# Editing a minibinder against the cold-shock domain of human Lin-28 homolog B

Target sequence: RGTGHCKWFNVRMGFGFISMINREGSPLDIPVDVFVHQSKLFMEGFRSLKEGEPVEFTFKKSSKGLESIRVTGP

Starting minibinder, 81 residues: MEKVTEEDKREVKRIAFRYVKRRAREEGVSREFVEAFEEVFEKLYRRLSKEVPRESFPKVFLNEFFFEFEFALEFYLKLNQ

Predicted complex (target, then binder):
């Protein structure tokens, strides 16, 4: 489980990246990028993120790095 | 810190989209997928041109851009299996 903020999100393509700043309750010295697809956003209205928006999420390891499983607001 | 120029921007854009177009052709993905990275390019450029010294900017930018492109491409291909 992690927390951070939206690094960028492209509404047209439906994906982007989160900058994770806390992992498993521990702050990170260097933020880690986590991929996010709109299908993993659990929020009302348009499933999208704005740059800098605070988020909470779960994630998994994938072939190229970390991929979000469930993303919510704080 | 020396600032990134418009010539620097044009050069990295040329390199970035030559790579992206080739990879999209290799994987058989739509032109629309490639074109969507125009906005991604501009956002990344705006951020990194302010944070990265000019002499290291092309390498740092392209590494980040290619990482984000390849990650998204892999996910896109899995979604369309």

The site lay mainly on the strands of the target's cold-shock domain, an RNA-binding fold. There the target offered the aromatic side chains Trp8, Phe15, Phe17, Phe35 and His37, along with the polar Lys7, Asn10 and Asp33. Its loops added Arg12, Met13, Glu51, Ser63 and Lys64.

All structures and effects on binding described here were computed, not measured in a laboratory. Each variant was made from the best design so far, the incumbent, and compared with it.

## Variant 1: K43S and R47Q

K43S and R47Q gave a better predicted binder than the starting design, and both were carried forward. The start could not be placed reliably on the target. Now, on binder helix 2, Ser43 and Gln47 both hydrogen-bonded to target Glu51, and Gln47 also bonded to the backbone of target Lys7. Replacing long, positive side chains with neutral polar ones may have eased the approach to that lysine, although neither edit was tested alone.

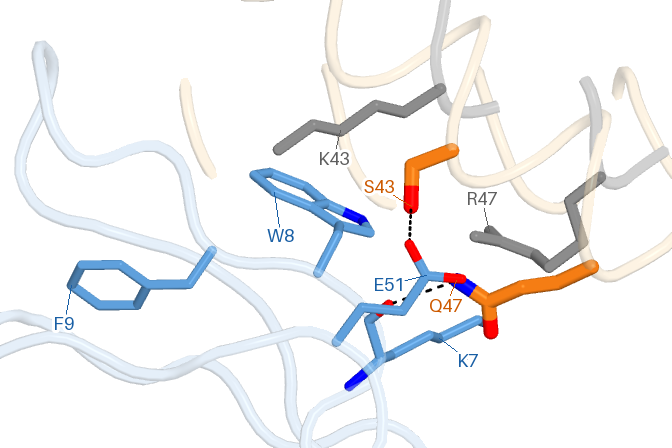
R47Q and K43S, with old side chains in gray, new ones in orange, and target Lys7, Trp8, Phe9 and Glu51 in blue. Only one of the repeated predictions is pictured each time, with dashes for its possible hydrogen bonds; the text goes by what most predictions agree on, which may be fewer bonds.

## Variant 2: F37M and Q47N

The predicted effect of F37M and Q47N on binding was detrimental, so the incumbent stayed. On binder helix 2, Phe37 had rested against target Trp8 and Phe15, whereas Met37 found no lasting contact. Binder Asn47 still bonded to target Glu51 but, being shorter than glutamine, apparently could not reach the Lys7 backbone. Binder Ser43 also lost its bond to Glu51. Either edit could have been responsible.

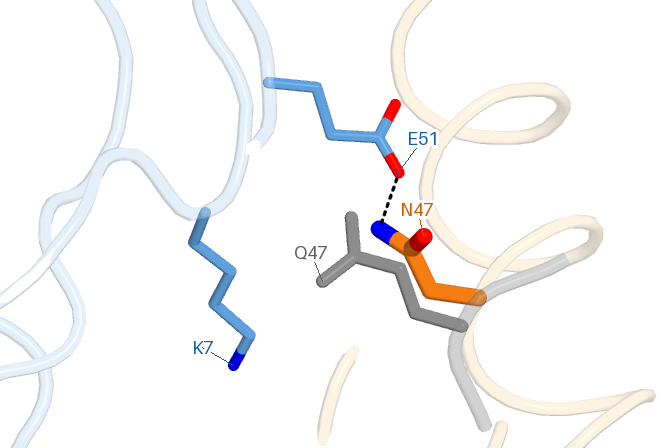
Q47N beside target Lys7 and Glu51.

## Variant 3: A36Q and Q47R

Modelled binding after A36Q and Q47R was worse than the incumbent's, and the edits were dropped. No dependable complex emerged. Binder Ala36, on helix 2, had sat against target Met13, where glutamine may have lacked room. Q47R restored a positive charge where the binder had met target Lys7, so repulsion was another possible cause.

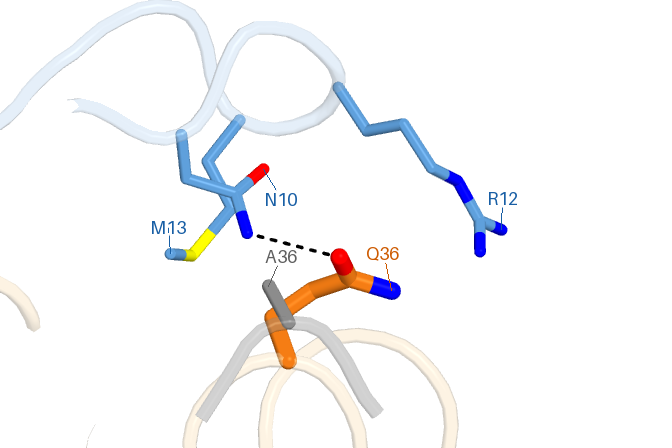
A36Q with target Asn10, Arg12 and Met13.

## Variant 4: A36H and F71I

A36H and F71I made a far poorer predicted binder than the incumbent and were discarded. The binder's placement again became uncertain. On helix 3, its Phe71 had nestled among target Phe17, Phe35, Lys64, Gly65 and Leu66, a surface that a smaller, branched isoleucine would probably cover less well. Histidine also added bulk at binder position 36, so the two costs could not be separated.

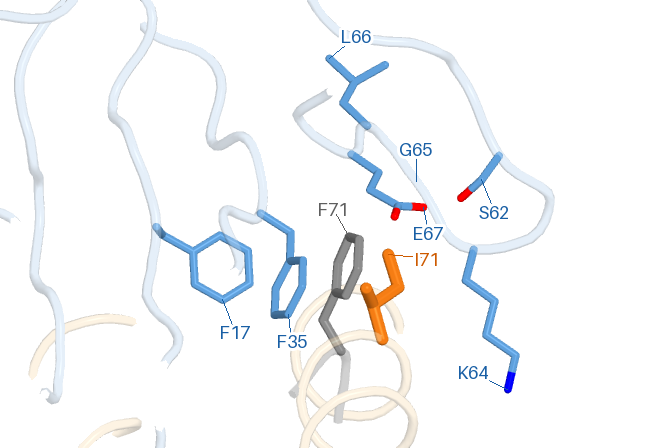
F71I among target Phe17, Phe35, Lys64, Gly65 and Leu66.

## Variant 5: E39Q and E68N

The computed effect of E39Q and E68N on binding was slightly favorable, and this variant became the incumbent. Binder Glu68, on helix 3, had formed a salt bridge with target Lys7 but lay near the negative Asp33. Asn68 gave up the bridge and hydrogen-bonded to Asp33, keeping the contacts with target Trp8 and Phe17.

On helix 2, binder Gln39 traded a salt bridge with target Arg12 for a bond to the Phe9 backbone, while still bonding to Asn10. Each edit lost something as well as gaining, which may explain the small margin.

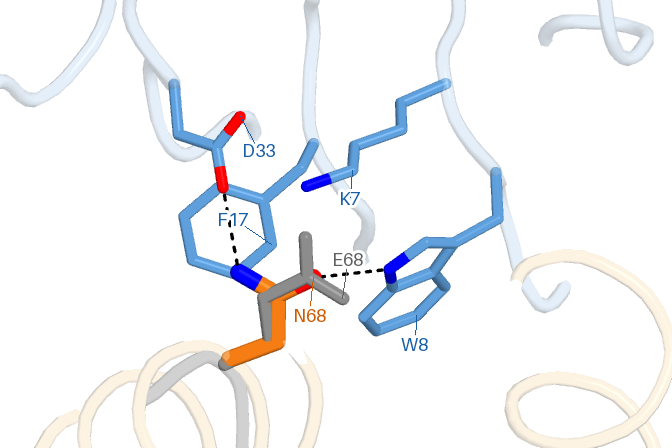
E68N with target Lys7, Trp8, Phe17 and Asp33.

## Variant 6: E32D and F37W

Predicted binding after E32D and F37W was on par with that of the incumbent, which was retained. On binder helix 2, the shorter Asp32 preserved the salt bridge to target Arg12. Binder Trp37 still leaned on target Trp8 and touched Met13 in place of Phe15. An acid remained an acid and a ring remained a ring, consistent with little net change.

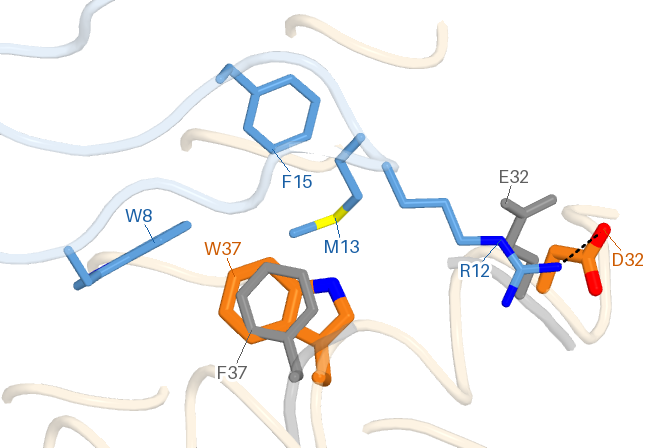
F37W and E32D near target Trp8, Arg12, Met13 and Phe15.

## Variant 7: Q47I and E74D

Q47I and E74D yielded a binder expected to be poorer than the incumbent, and the pair was set aside. Binder Ile47 touched target Lys7, but its hydrocarbon side chain could not reproduce glutamine's hydrogen bonds to the Lys7 backbone and Glu51. On helix 3, binder Asp74 stayed against target Lys64 but lost the salt bridge to it and the hydrogen bond to Ser63. Both edits thus removed polar contacts.

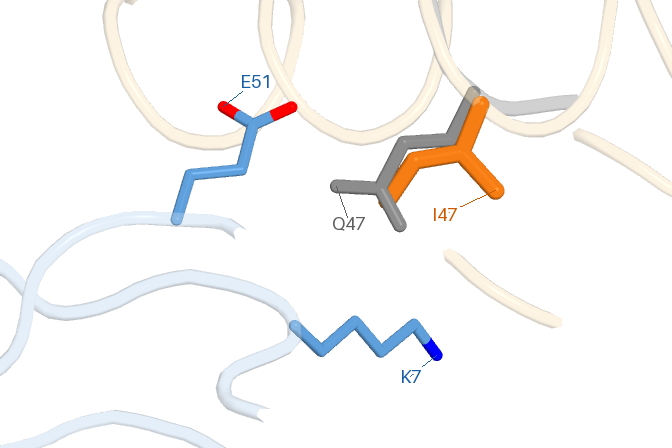
Q47I next to target Lys7 and Glu51.

## Variant 8: F17M, V40A, E74D and Y76E

The modelled effect of F17M, V40A, E74D and Y76E on binding was detrimental, leaving the incumbent in place. Binder position 17, on helix 1, had no stable target contact before or after, and Ala40 met target Trp8 as valine had. Binder Asp74 again lacked the salt bridge to target Lys64. On helix 3, binder Tyr76 had lain against target Met13, which Glu76 only grazed. A carboxylate is a poor partner for that nonpolar side chain, making Y76E a plausible but unproven cause.

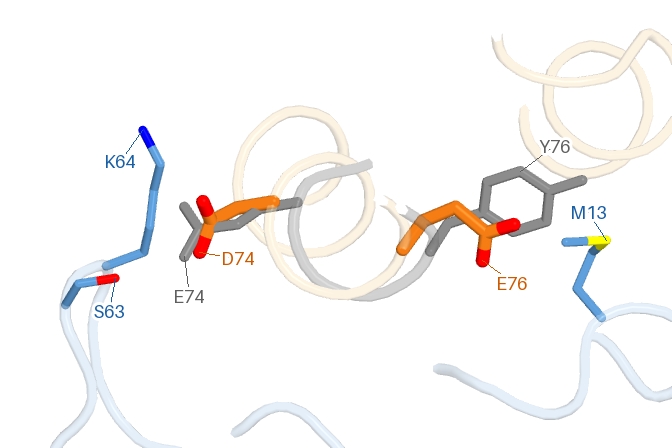
E74D and Y76E with target Met13, Ser63 and Lys64.

## Variant 9: F37M, V40A, S56D and E74D

Computed binding after F37M, V40A, S56D and E74D was better than the incumbent's, and all four were kept. The contacts did not readily explain this. Binder Met37 only brushed target Trp8, Ala40 stayed against it, Asp56 had no regular target partner, and Asp74 lost its polar bonds. Elsewhere, binder Ala36, Gln47 and Glu64 gained packing against target Asn10, Lys7 and Asp33, respectively, perhaps through a small shift of the helices, while Gln47 let go of target Glu51.

F37M, V40A and E74D had each appeared in losing variants. A group's result is therefore no verdict on each of its members.

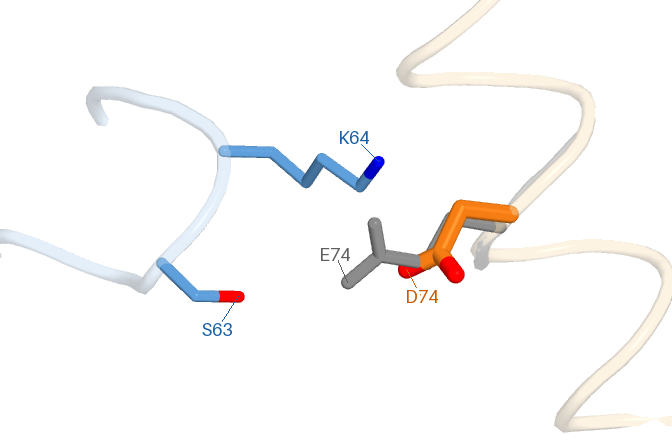
E74D beside target Ser63 and Lys64.

## Variant 10: Q39E and N68M

Q39E and N68M produced a far poorer predicted binder than the incumbent and were rejected. Binder Glu39 held on to target Asn10 but lost the bond to the Phe9 backbone, probably because a carboxylate cannot donate a hydrogen bond as an amide does. Binder Met68 lay against target Trp8 and Phe17 without asparagine's bonds to Trp8 and Asp33. Packing apparently did not make up for the two amides.

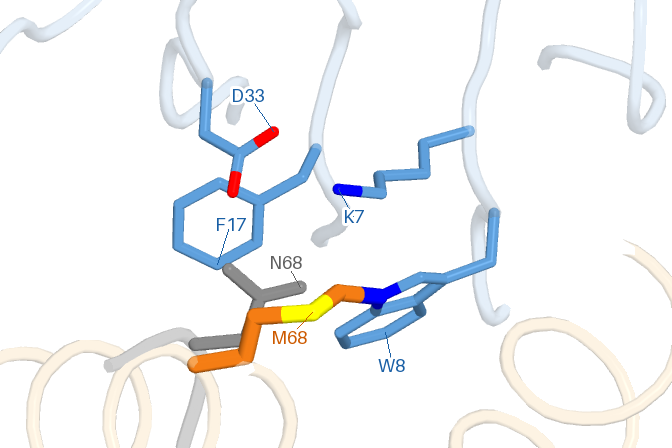
N68M among target Lys7, Trp8, Phe17 and Asp33.

## Variant 11: E64W and N68F

The predicted effect of E64W and N68F on binding was strongly detrimental, and neither was kept. The variant had no trustworthy docked arrangement. On helix 3, binder Glu64 had formed a salt bridge with target Lys7, despite lying near Asp33, and binder Asn68 had bonded to target Trp8 and Asp33. Two large rings probably crowded this partly polar patch while removing those interactions.

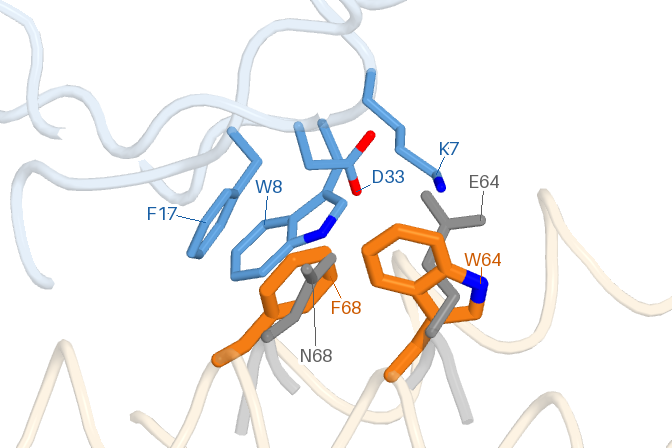
N68F and E64W with target Lys7, Trp8, Phe17 and Asp33.

## Variant 12: R46P, A72M, D74Y and F75Y

Modelled binding after R46P, A72M, D74Y and F75Y was far worse than the incumbent's, so all were dropped. The complex was too uncertain to interpret. Proline removed the charge that had paired binder Arg46 with target Glu51 and may have distorted helix 2. The other edits enlarged helix 3 residues already touching the target: Ala72 at Phe15, Asp74 at Lys64, and Phe75 at Phe35 and His37. Crowding could therefore have contributed too.

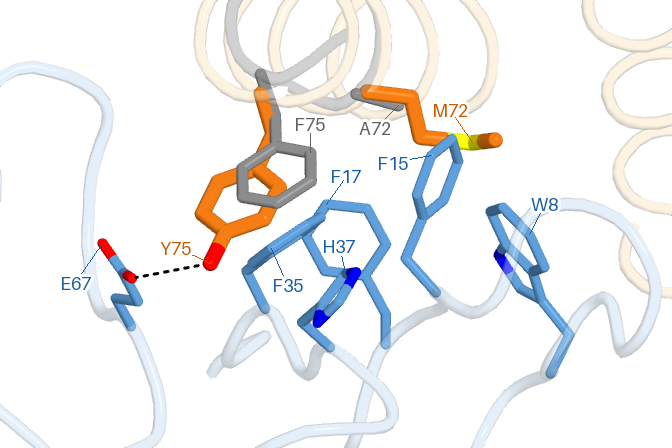
F75Y and A72M near target Trp8, Phe15, Phe17, Phe35 and His37.

## Variant 13: K13R and L44I

K13R and L44I gave a better predicted binder than the incumbent and were carried forward. Binder position 13, on helix 1, made no persistent target contact with either side chain. On helix 2, binder Ile44 touched target Lys7 and Trp8 just as leucine had. Its different branching may have fitted better, but the contacts left the gain unexplained.

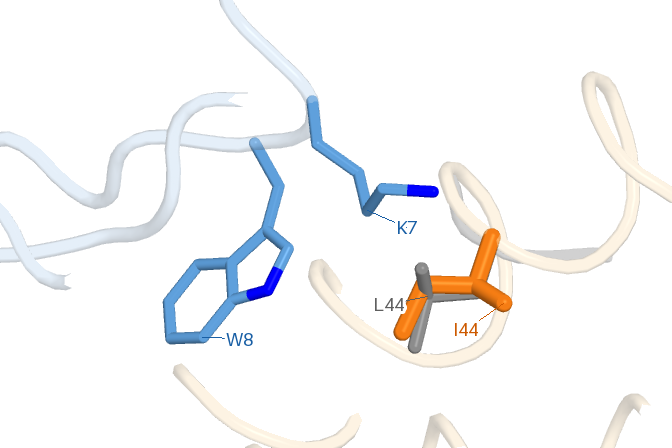
L44I beside target Lys7 and Trp8.

## Variant 14: E51K and K78E

The computed effect of E51K and K78E on binding was detrimental, and the incumbent stood. The binder's position 51, on helix 2, did not engage the target in either form. On helix 3, binder Lys78 had scarcely reached target Ser63, whereas Glu78 formed a salt bridge with Lys64. These contacts did not account for the decline, and a new ion pair was evidently no guarantee of improvement.

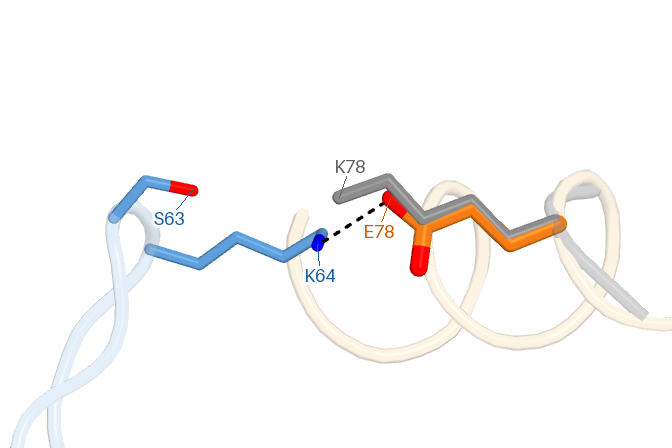
K78E with target Ser63 and Lys64.

## Variant 15: E32W, F67K, N68M and F75V

Predicted binding after E32W, F67K, N68M and F75V was worse than the incumbent's, and none was adopted. Binder Trp32 spread across target Arg12 and Met13, while binder Lys67 lost phenylalanine's contact with target Asp33. Binder Met68 again offered packing in place of hydrogen bonds, and Val75 kept target Phe35 but exchanged His37 for Glu67. The losses along helix 3 may have outweighed the added packing.

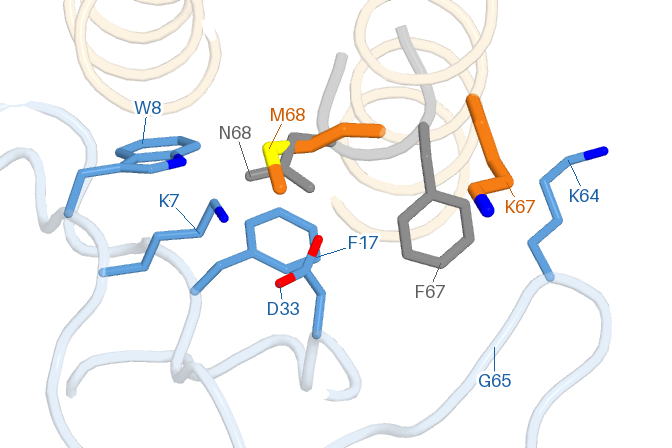
N68M and F67K with target Lys7, Trp8, Phe17, Asp33 and Lys64.

## Variant 16: Q47R and F75Y

Q47R and F75Y made a poorer predicted binder than the incumbent and were not retained. Binder Tyr75 preserved the contacts with target Phe35 and His37 and added Glu67. Binder Arg47 lost the bond to the target Lys7 backbone and brought a positive charge near that lysine, while binder Ile44 came away from Lys7 and Trp8. Repulsion would fit the poor showing of every design with Arg47, although that residue was never tested alone.

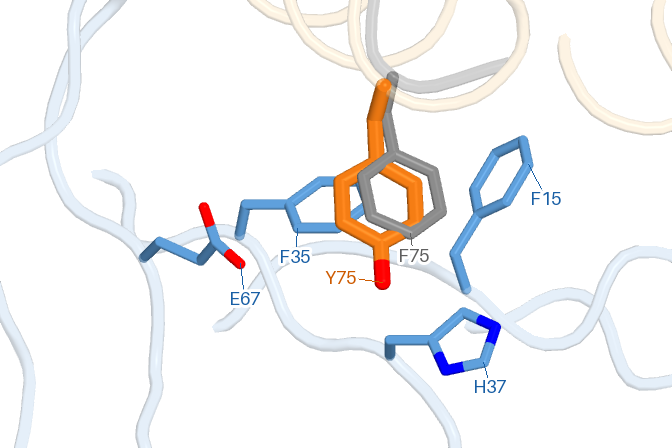
F75Y among target Phe15, Phe35, His37 and Glu67.

## The resulting design

Variant 13 was the best overall, with a confidently modelled interface and far better predicted binding than the start. It carried K13R, F37M, E39Q, V40A, K43S, L44I, R47Q, S56D, E68N and E74D.

Final sequence: MEKVTEEDKREVRRIAFRYVKRRAREEGVSREFVEAMEQAFESIYRQLSKEVPREDFPKVFLNEFFFNFEFALDFYLKLNQ

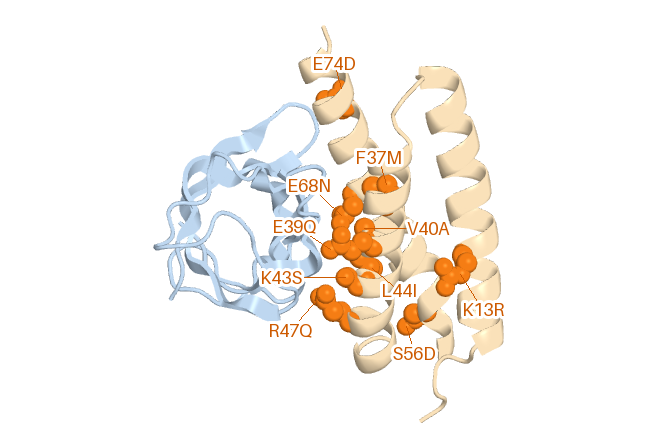
The whole final complex, with the target in pale blue, the binder in pale orange and side chains that differ from the start as orange spheres.

## What this target wanted from a binder

The predictions favored two helices covering the target's aromatic face with nonpolar side chains. On helix 3, binder Phe71 met target Phe17, Phe35 and residues 64 to 66, binder Phe75 met Phe35 and His37, and binder Tyr76 met Met13. On helix 2, binder Phe33 covered target Met13 and Phe15, and binder Ile44 covered Lys7 and Trp8. Alanine suited binder positions 36, 40 and 72.

Around this core, they favored neutral hydrogen-bonding groups: binder Gln39 for the target's Phe9 backbone and Asn10, Ser43 for its Glu51, Gln47 for its Lys7 backbone, and Asn68 for its Trp8 and Asp33. Binder Glu35, Arg46 and Glu64 supplied opposite charges to target Arg12, Glu51 and Lys7, respectively.

The predictions disfavored binders with arginine, asparagine or isoleucine at 47, hydrophobic residues at 68, added bulk at 36 or 72, proline within helix 2, or no ring at 71, 75 or 76. Because the edits always came in groups, each of these preferences remained an inference.